A binder for this site on Rhodanese-like domain-containing protein 17, from Hibiscus syriacus, faces a mixed chemical problem. It must fit helices, strands and loops, covering hydrophobic side chains while finding partners for the charges and backbone groups among them. All structures here are computed, and so is every verdict on whether a mutation strengthens, weakens or maintains binding; nothing is measured.

The target sequence is: MGSLDKRSGSQVVSLDVVETKHLIQSGYVYIDVRTVEEYKKGHVEAEKILNIPYMFNTPEGRVKNPEFLKEVSSFCKENDPLILGCQSGVRSLHATADLLKSGFKNVTNMGGGYLAWTEKGFPINL

The starting minibinder, which contacts the target through its third and fourth helices, is: QEIERFARRSLNRIKRLVIRLLRAHGGSEEMIRMVENATLRNMSDVMEKAMREMKDDPEFQREMRKIEVLFEEFNMRMMEMREAEAAKAAQ

A model of the two together, with the target as the first chain:
Amino acid sequence: MGSLDKRSGSQVVSLDVVETKHLIQSGYVYIDVRTVEEYKKGHVEAEKILNIPYMFNTPEGRVKNPEFLKEVSSFCKENDPLILGCQSGVRSLHATADLLKSGFKNVTNMGGGYLAWTEKGFPINL
Amino acid sequence: QEIERFARRSLNRIKRLVIRLLRAHGGSEEMIRMVENATLRNMSDVMEKAMREMKDDPEFQREMRKIEVLFEEFNMRMMEMREAEAAKAAQ
């Protein structure tokens, strides 16, 4: 299905870490959707950053945060320029799709995630 | 049952890939044992430690990123399976 015509409603734009670094520096809000545990070990350096987990770790595996959309909405408005990132870009891809479906209009996925960011030697915080 | 079996098979596949990569790139036996003993809960932490041990090996980094993508995809699949089971039970 994916990209057959002009738009499927959940089509996500992914940009590489070089492109997303420029957007972060221009004032986009970076939302780290990794777990709190992952975030505390190191995260993207950004003036506007939030950590809102898309999934939680449990002994049975990862489970969806049922409050994800509500939490994002509590900090961000529909037209705010948002970039989502996770460890590899997979969780944030799905999170971006969910936000677009819920009415957010300016949401982009950071492709390659935190792993690609650190491989490039881009700045991080603890 | 089905979700647990999928999770076990998927985790074992990830472990085999990471161990093979570590051996090919000179990873320590300690790191290999950590991967062998990894659980679904801590697998990401273990993979991160492997990447730190091998931080000066760009090919290892690139291959581990591919394995991380695979692991995250199976986590999403598990979530989907759980949601499908929950929806079915609510009928």

Each trial mutates the current lead, initially this starting design, and is compared with it.

## Trial 1: positions 58 and 73

In the binder's fourth helix, Pro58 has no stable target contact and Glu73 rests against target Val90. Does predicted binding go down after p.Pro58Lys/p.Glu73Phe?

Yes, it goes down, so the lead stays. Lys58 finds no steady partner, and Phe73 only grazes Val90. The ring may fit this spot poorly, although losing the proline could also matter.

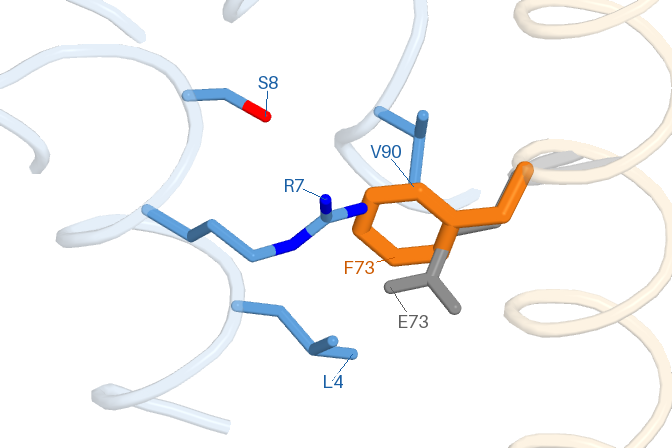
The p.Glu73Phe site with target Arg7 and Val90, showing the old side chain in gray, the new one in orange and target residues in blue. Dashes in these pictures mark polar contacts in a single prediction; the text follows the consensus of the predictions, so the two can differ.

## Trial 2: positions 76 and 82

Further along that helix, Met76 packs against target Met55 and His94, while Arg82 hydrogen-bonds to the backbone of target Glu60 and Arg62. Might p.Met76Gln/p.Arg82Asp be expected to bind more poorly?

Yes, much poorer binding is expected, and the variant is dropped. It cannot be placed reliably on the target. Glutamine is more polar than methionine, and aspartate cannot donate arginine's hydrogen bonds, so either mutation could be responsible.

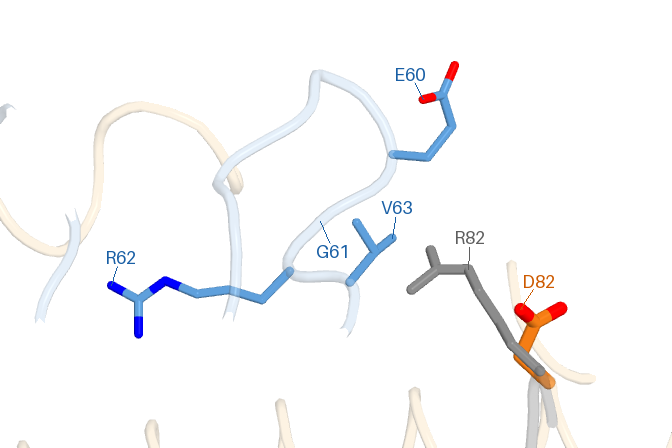
The p.Arg82Asp site, overlaid on the lead's pose, with target Glu60, Gly61 and Arg62.

## Trial 3: positions 58 and 72

Binder Glu72 forms salt bridges with target Arg62 and Arg91 and touches Val90, whereas Pro58 has no regular partner. Is p.Pro58Glu/p.Glu72Leu bad news for predicted binding?

Yes, it suffers badly, and the lead stands. No trustworthy binding geometry emerges. Leucine would leave the target's arginines without their countercharge, a plausible cause, though the proline mutation is not tested separately.

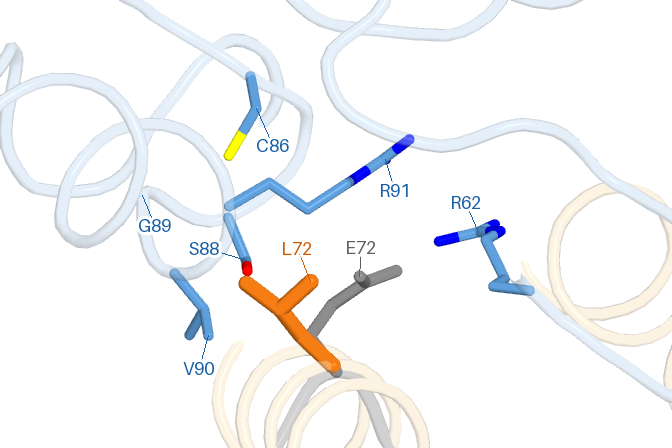
The p.Glu72Leu site, overlaid on the lead's pose, with target Arg62, Val90 and Arg91.

## Trial 4: positions 41 and 72

In the third helix, binder Arg41 lies against target Thr58 and Pro59, and its backbone hydrogen-bonds to Asn57. Binder Glu72 pairs with target Arg62 and Arg91. Does modelled binding survive p.Arg41Ala/p.Glu72Asp intact?

Yes, essentially intact, but without a gain the lead stays. Ala41 merely brushes those target residues. Asp72 gives up Arg91, keeps Arg62 and Val90, and hydrogen-bonds to target Ser88. The shorter acid seems acceptable, though opposing effects may be cancelling.

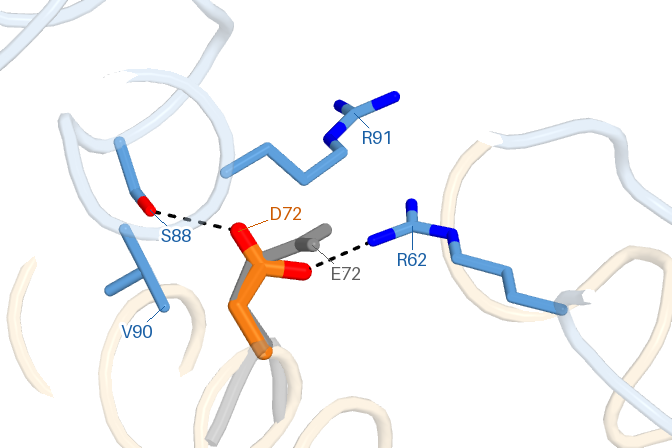
The p.Glu72Asp site with target Arg62, Ser88, Val90 and Arg91.

## Trial 5: positions 75 and 82

Binder Asn75 leans on target Arg62, and binder Arg82 bonds to the nearby backbone. Is it true that p.Asn75Tyr/p.Arg82Ser would leave predicted binding unaffected?

No, it would drop sharply, so neither mutation is kept. Tyr75 still meets Arg62, but Ser82 loses steady contact, probably for lack of reach. The binder's Arg41 bond to target Asn57 and its Glu48 salt bridge to target Lys41 also disappear, suggesting a wider shift that either mutation might cause.

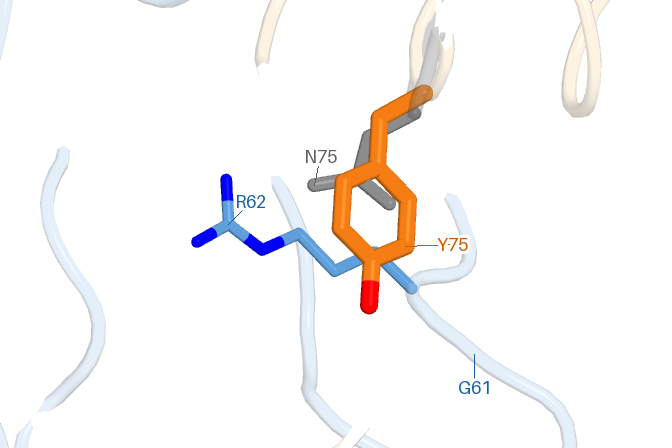
The p.Asn75Tyr site with target Gly61 and Arg62.

## Trial 6: position 41

Binder Arg41 covers target Thr58 and Pro59 and bonds to Asn57 through its backbone. Is predicted binding worse or better with p.Arg41Phe?

Better, and this variant becomes the current lead. Phe41 preserves those contacts and also packs against Asn57, while binder Met76 gains contact with target Tyr54. Arginine had no salt bridge here, and a flat ring probably covers this proline-containing stretch more effectively.

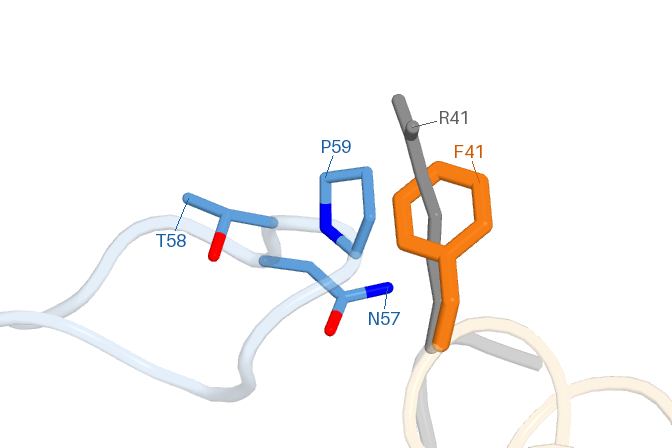
The p.Arg41Phe site with target Asn57, Thr58 and Pro59.

## Trial 7: positions 65 and 72

Binder Arg65 rests on target Leu115 and pairs with Glu119, while binder Glu72 engages target Arg62 and Arg91. Does computed binding fall after p.Arg65Lys/p.Glu72Trp?

Yes, it falls steeply, and the Phe41 lead stays. The model finds no dependable placement. Lysine conserves its charge, so exchanging an acid for bulky tryptophan looks the likelier cause, but the pair does not establish that.

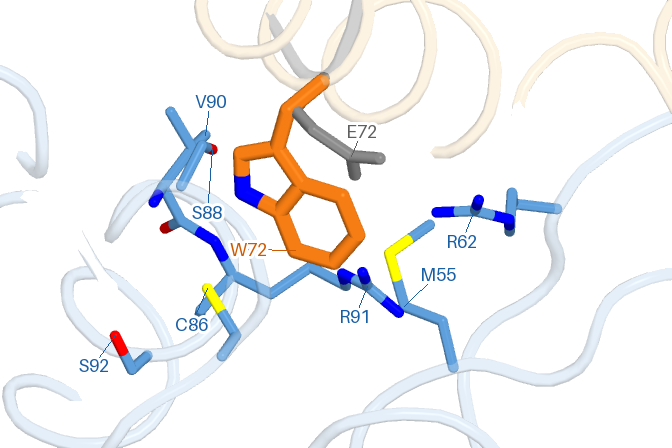
The p.Glu72Trp site, overlaid on the lead's pose, with target Arg62, Val90 and Arg91.

## Trial 8: position 41

Binder Phe41 lies across target Asn57, Thr58 and Pro59. Might p.Phe41Ala be expected to bind more poorly?

Yes, poorer binding is expected, and phenylalanine stays. Ala41 scarcely reaches Thr58 and Pro59, and the backbone bond to Asn57 is gone. This single mutation suggests that side-chain coverage matters here and may help hold the backbone in place.

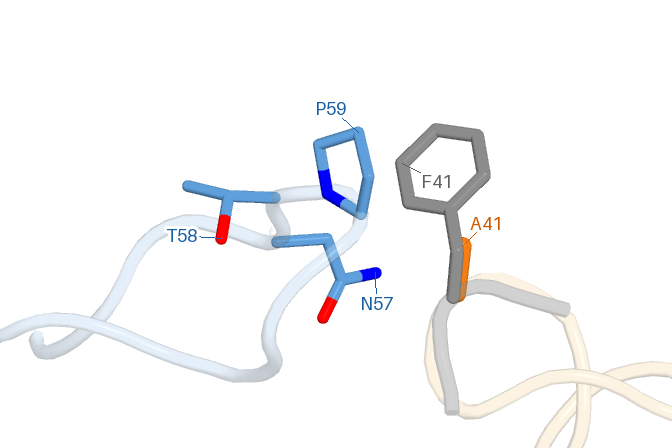
The p.Phe41Ala site with target Asn57, Thr58 and Pro59.

## Trial 9: positions 72 and 73

In the current lead, binder Glu72 pairs with target Arg62 and Arg91, and Glu73 with target Arg7; both touch Val90. Is p.Glu72Trp/p.Glu73His bad news for predicted binding?

Yes, it suffers, and both mutations are discarded. Trp72 packs against Arg62, Val90 and Arg91, while His73 hardly meets Val90. Other contacts rearrange, with binder Leu40 and Phe71 now engaging target Arg62. Tryptophan can thus be accommodated, but the new contacts apparently do not repay the lost salt bridges.

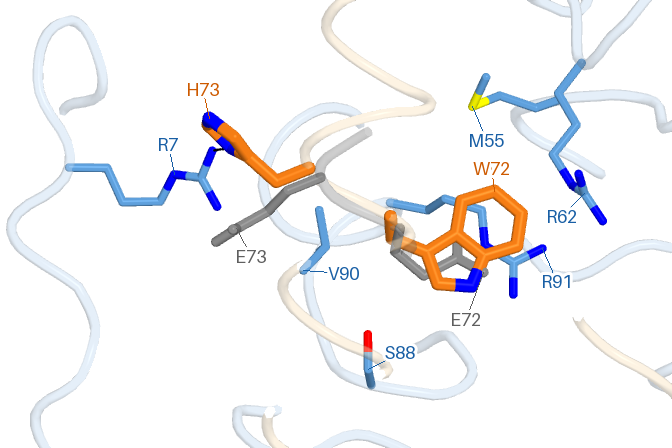
The p.Glu72Trp/p.Glu73His sites with target Arg7, Arg62, Val90 and Arg91.

## Trial 10: position 65

Binder Arg65 combines packing on target Leu115 with a salt bridge to Glu119. Does modelled binding survive p.Arg65Thr intact?

Yes, it is about level, and the lead is unchanged. Thr65 keeps the Leu115 contact without the salt bridge. That charge pair seems to contribute little, perhaps because water competes for both partners.

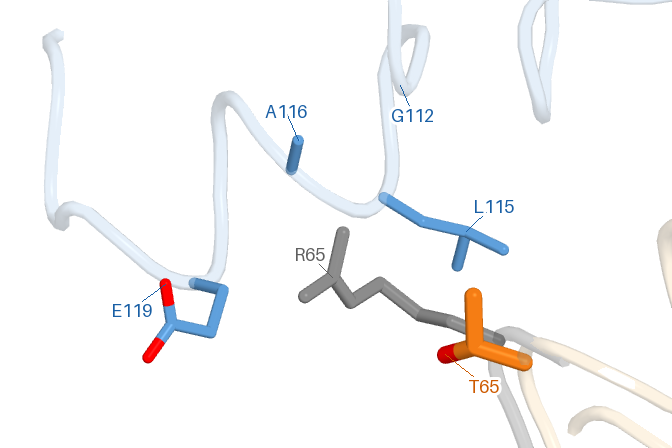
The p.Arg65Thr site with target Leu115 and Glu119.

## Trial 11: position 41

Binder Phe41 covers target Asn57, Thr58 and Pro59. Is it true that p.Phe41Tyr would leave predicted binding unaffected?

Yes, essentially unaffected, so phenylalanine remains. Tyr41 reproduces the packing and the backbone hydrogen bond. The shared ring probably does the work, with the hydroxyl adding no evident benefit.

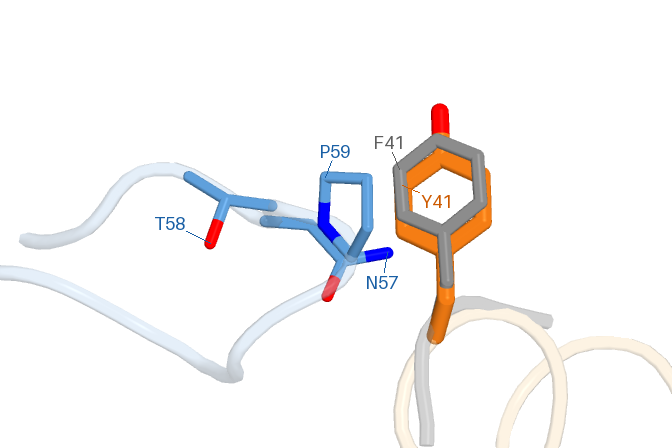
The p.Phe41Tyr site with target Asn57, Thr58 and Pro59.

## Trial 12: positions 40 and 45

In the third helix, binder Leu40 touches target Gly61, and Asp45 forms a salt bridge with target Lys41. Is predicted binding worse or better with p.Leu40Lys/p.Asp45Ile?

Worse, and the lead holds. Lys40 lies against target Glu60 and Gly61 without forming a salt bridge, and Ile45 makes only glancing contact with Lys41. Losing the acid is a reasonable explanation, but replacing leucine may cost something too.

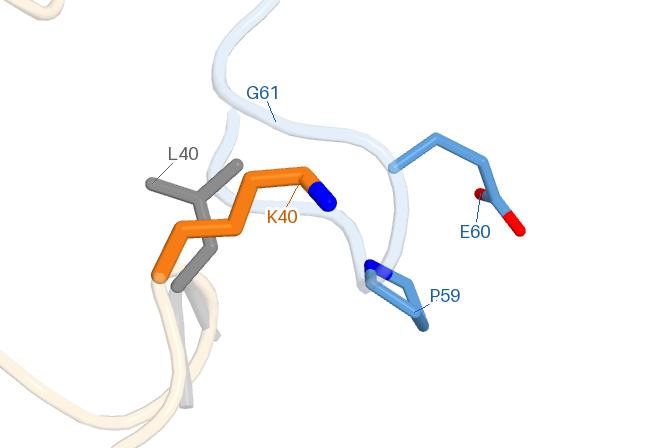
The p.Leu40Lys site with target Pro59, Glu60 and Gly61.

## Trial 13: positions 72 and 75

Binder Glu72 pairs with target Arg62 and Arg91, and binder Asn75 rests against Arg62. Does predicted binding go down after p.Glu72Asp/p.Asn75Gln?

No, it goes up, and both mutations join Phe41 in the current lead. Asp72 again trades Arg91 for a hydrogen bond to target Ser88, retaining Arg62 and Val90. Gln75 adds a hydrogen bond to the Arg62 backbone, plausibly through its longer reach. Binder Leu40 gains target Glu60, while Met76 leaves target Tyr54. Neither mutation is tested alone, so the credit belongs to the pair.

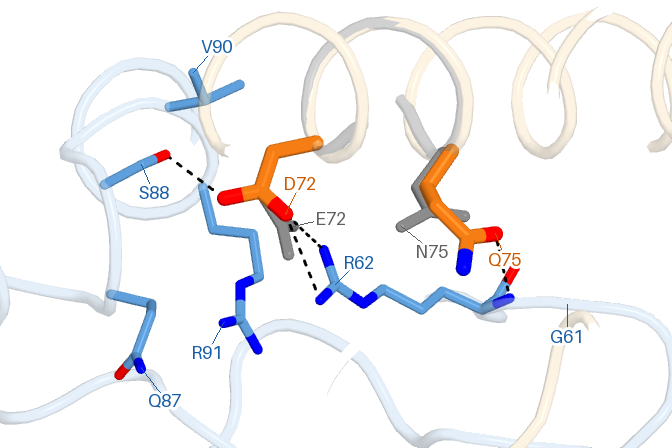
The p.Glu72Asp/p.Asn75Gln sites with target Arg62, Ser88, Val90 and Arg91.

## Trial 14: position 76

Binder Met76 now packs against target Met55, Arg91 and His94. Might p.Met76Trp be expected to bind more poorly?

No, binding should be similar, and methionine stays. Trp76 keeps Met55 and His94 and reaches target Tyr54 and Lys64, but loses Arg91. Binder Phe41 also loses its backbone bond to target Asn57, so gains and losses may balance.

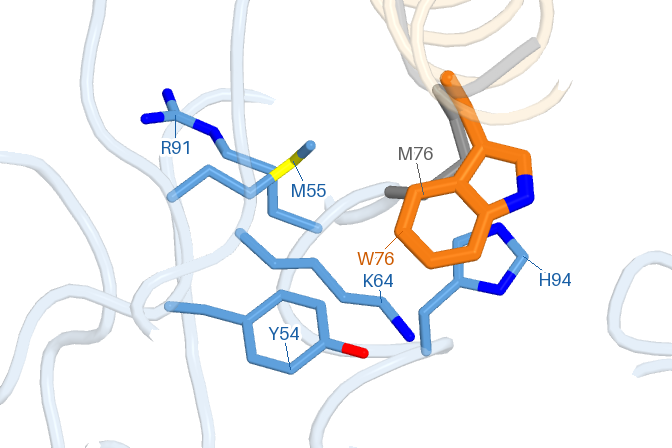
The p.Met76Trp site with target Tyr54, Met55, Lys64, Arg91 and His94.

## Trial 15: positions 10 and 79

Ser10, in the binder's first helix, has no lasting target contact, while Met79 sits on target Met55 and Lys64. Is p.Ser10Ala/p.Met79Trp bad news for predicted binding?

No, it is neutral news, and the lead stays. Ala10 likewise finds no partner. Trp79 extends the packing to target Val63, but binder Met76 loses target Arg91. There appears to be room for a larger residue, without a clear reward.

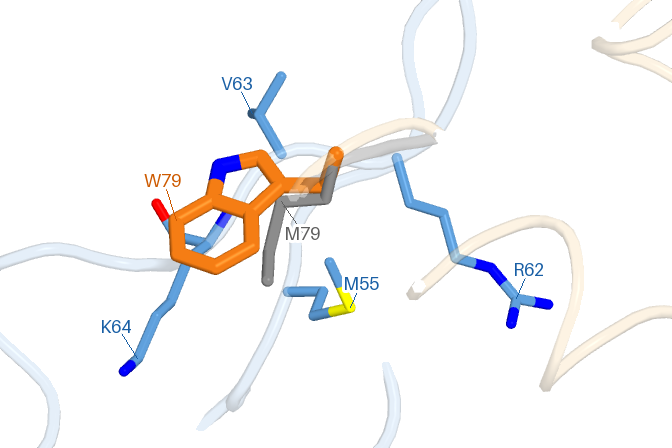
The p.Met79Trp site with target Met55, Val63 and Lys64.

## Trial 16: position 71

Binder Phe71, in the fourth helix, only skims target Arg62. Does modelled binding survive p.Phe71Tyr intact?

Yes, essentially intact, and the mutation is not adopted. Tyr71 is just as marginal a contact, which probably explains why the hydroxyl makes little difference.

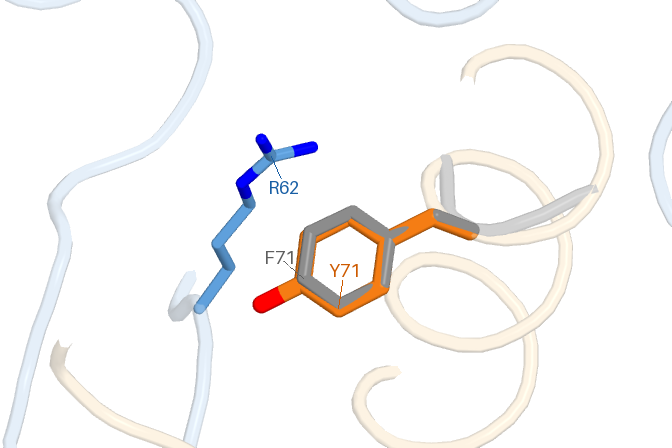
The p.Phe71Tyr site with target Arg62.

The best design overall is the lead from trial 13, carrying p.Arg41Phe/p.Glu72Asp/p.Asn75Gln. It is predicted to bind far better than the starting design, with a confidently modelled interface.

Its sequence is: QEIERFARRSLNRIKRLVIRLLRAHGGSEEMIRMVENATLFNMSDVMEKAMREMKDDPEFQREMRKIEVLFDEFQMRMMEMREAEAAKAAQ

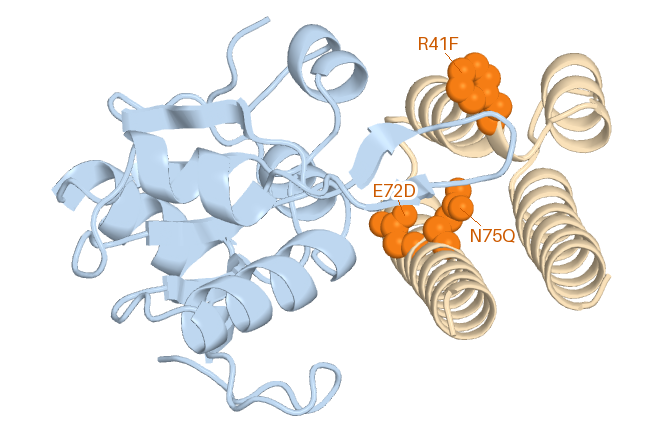
The final complex, with the target in pale blue, the binder in pale orange and side chains that differ from the start as orange spheres.

The predictions favor an aromatic ring at binder position 41, covering target Asn57, Thr58 and Pro59. Phenylalanine and tyrosine serve about equally, and both are preferable to arginine or alanine. They also favor an acid at binder position 72, facing target Arg62, with the best result coming from Asp72 together with Gln75. Binder positions 76 and 79 suit large nonpolar side chains over target Met55, although tryptophan offers no advantage over methionine.

Evidence from paired mutations supports keeping binder Arg82 for the backbone at target Glu60, Glu73 near target Arg7, and Leu40 and Asp45 beside target Gly61 and Lys41, respectively. Binder position 65 can do without its charge, and position 71 accepts either ring tried. What the predictions suggest avoiding is exchanging the acids that face the target's positive charges for hydrophobic bulk, or shortening the side chains that reach the target's loop from binder positions 41 and 82.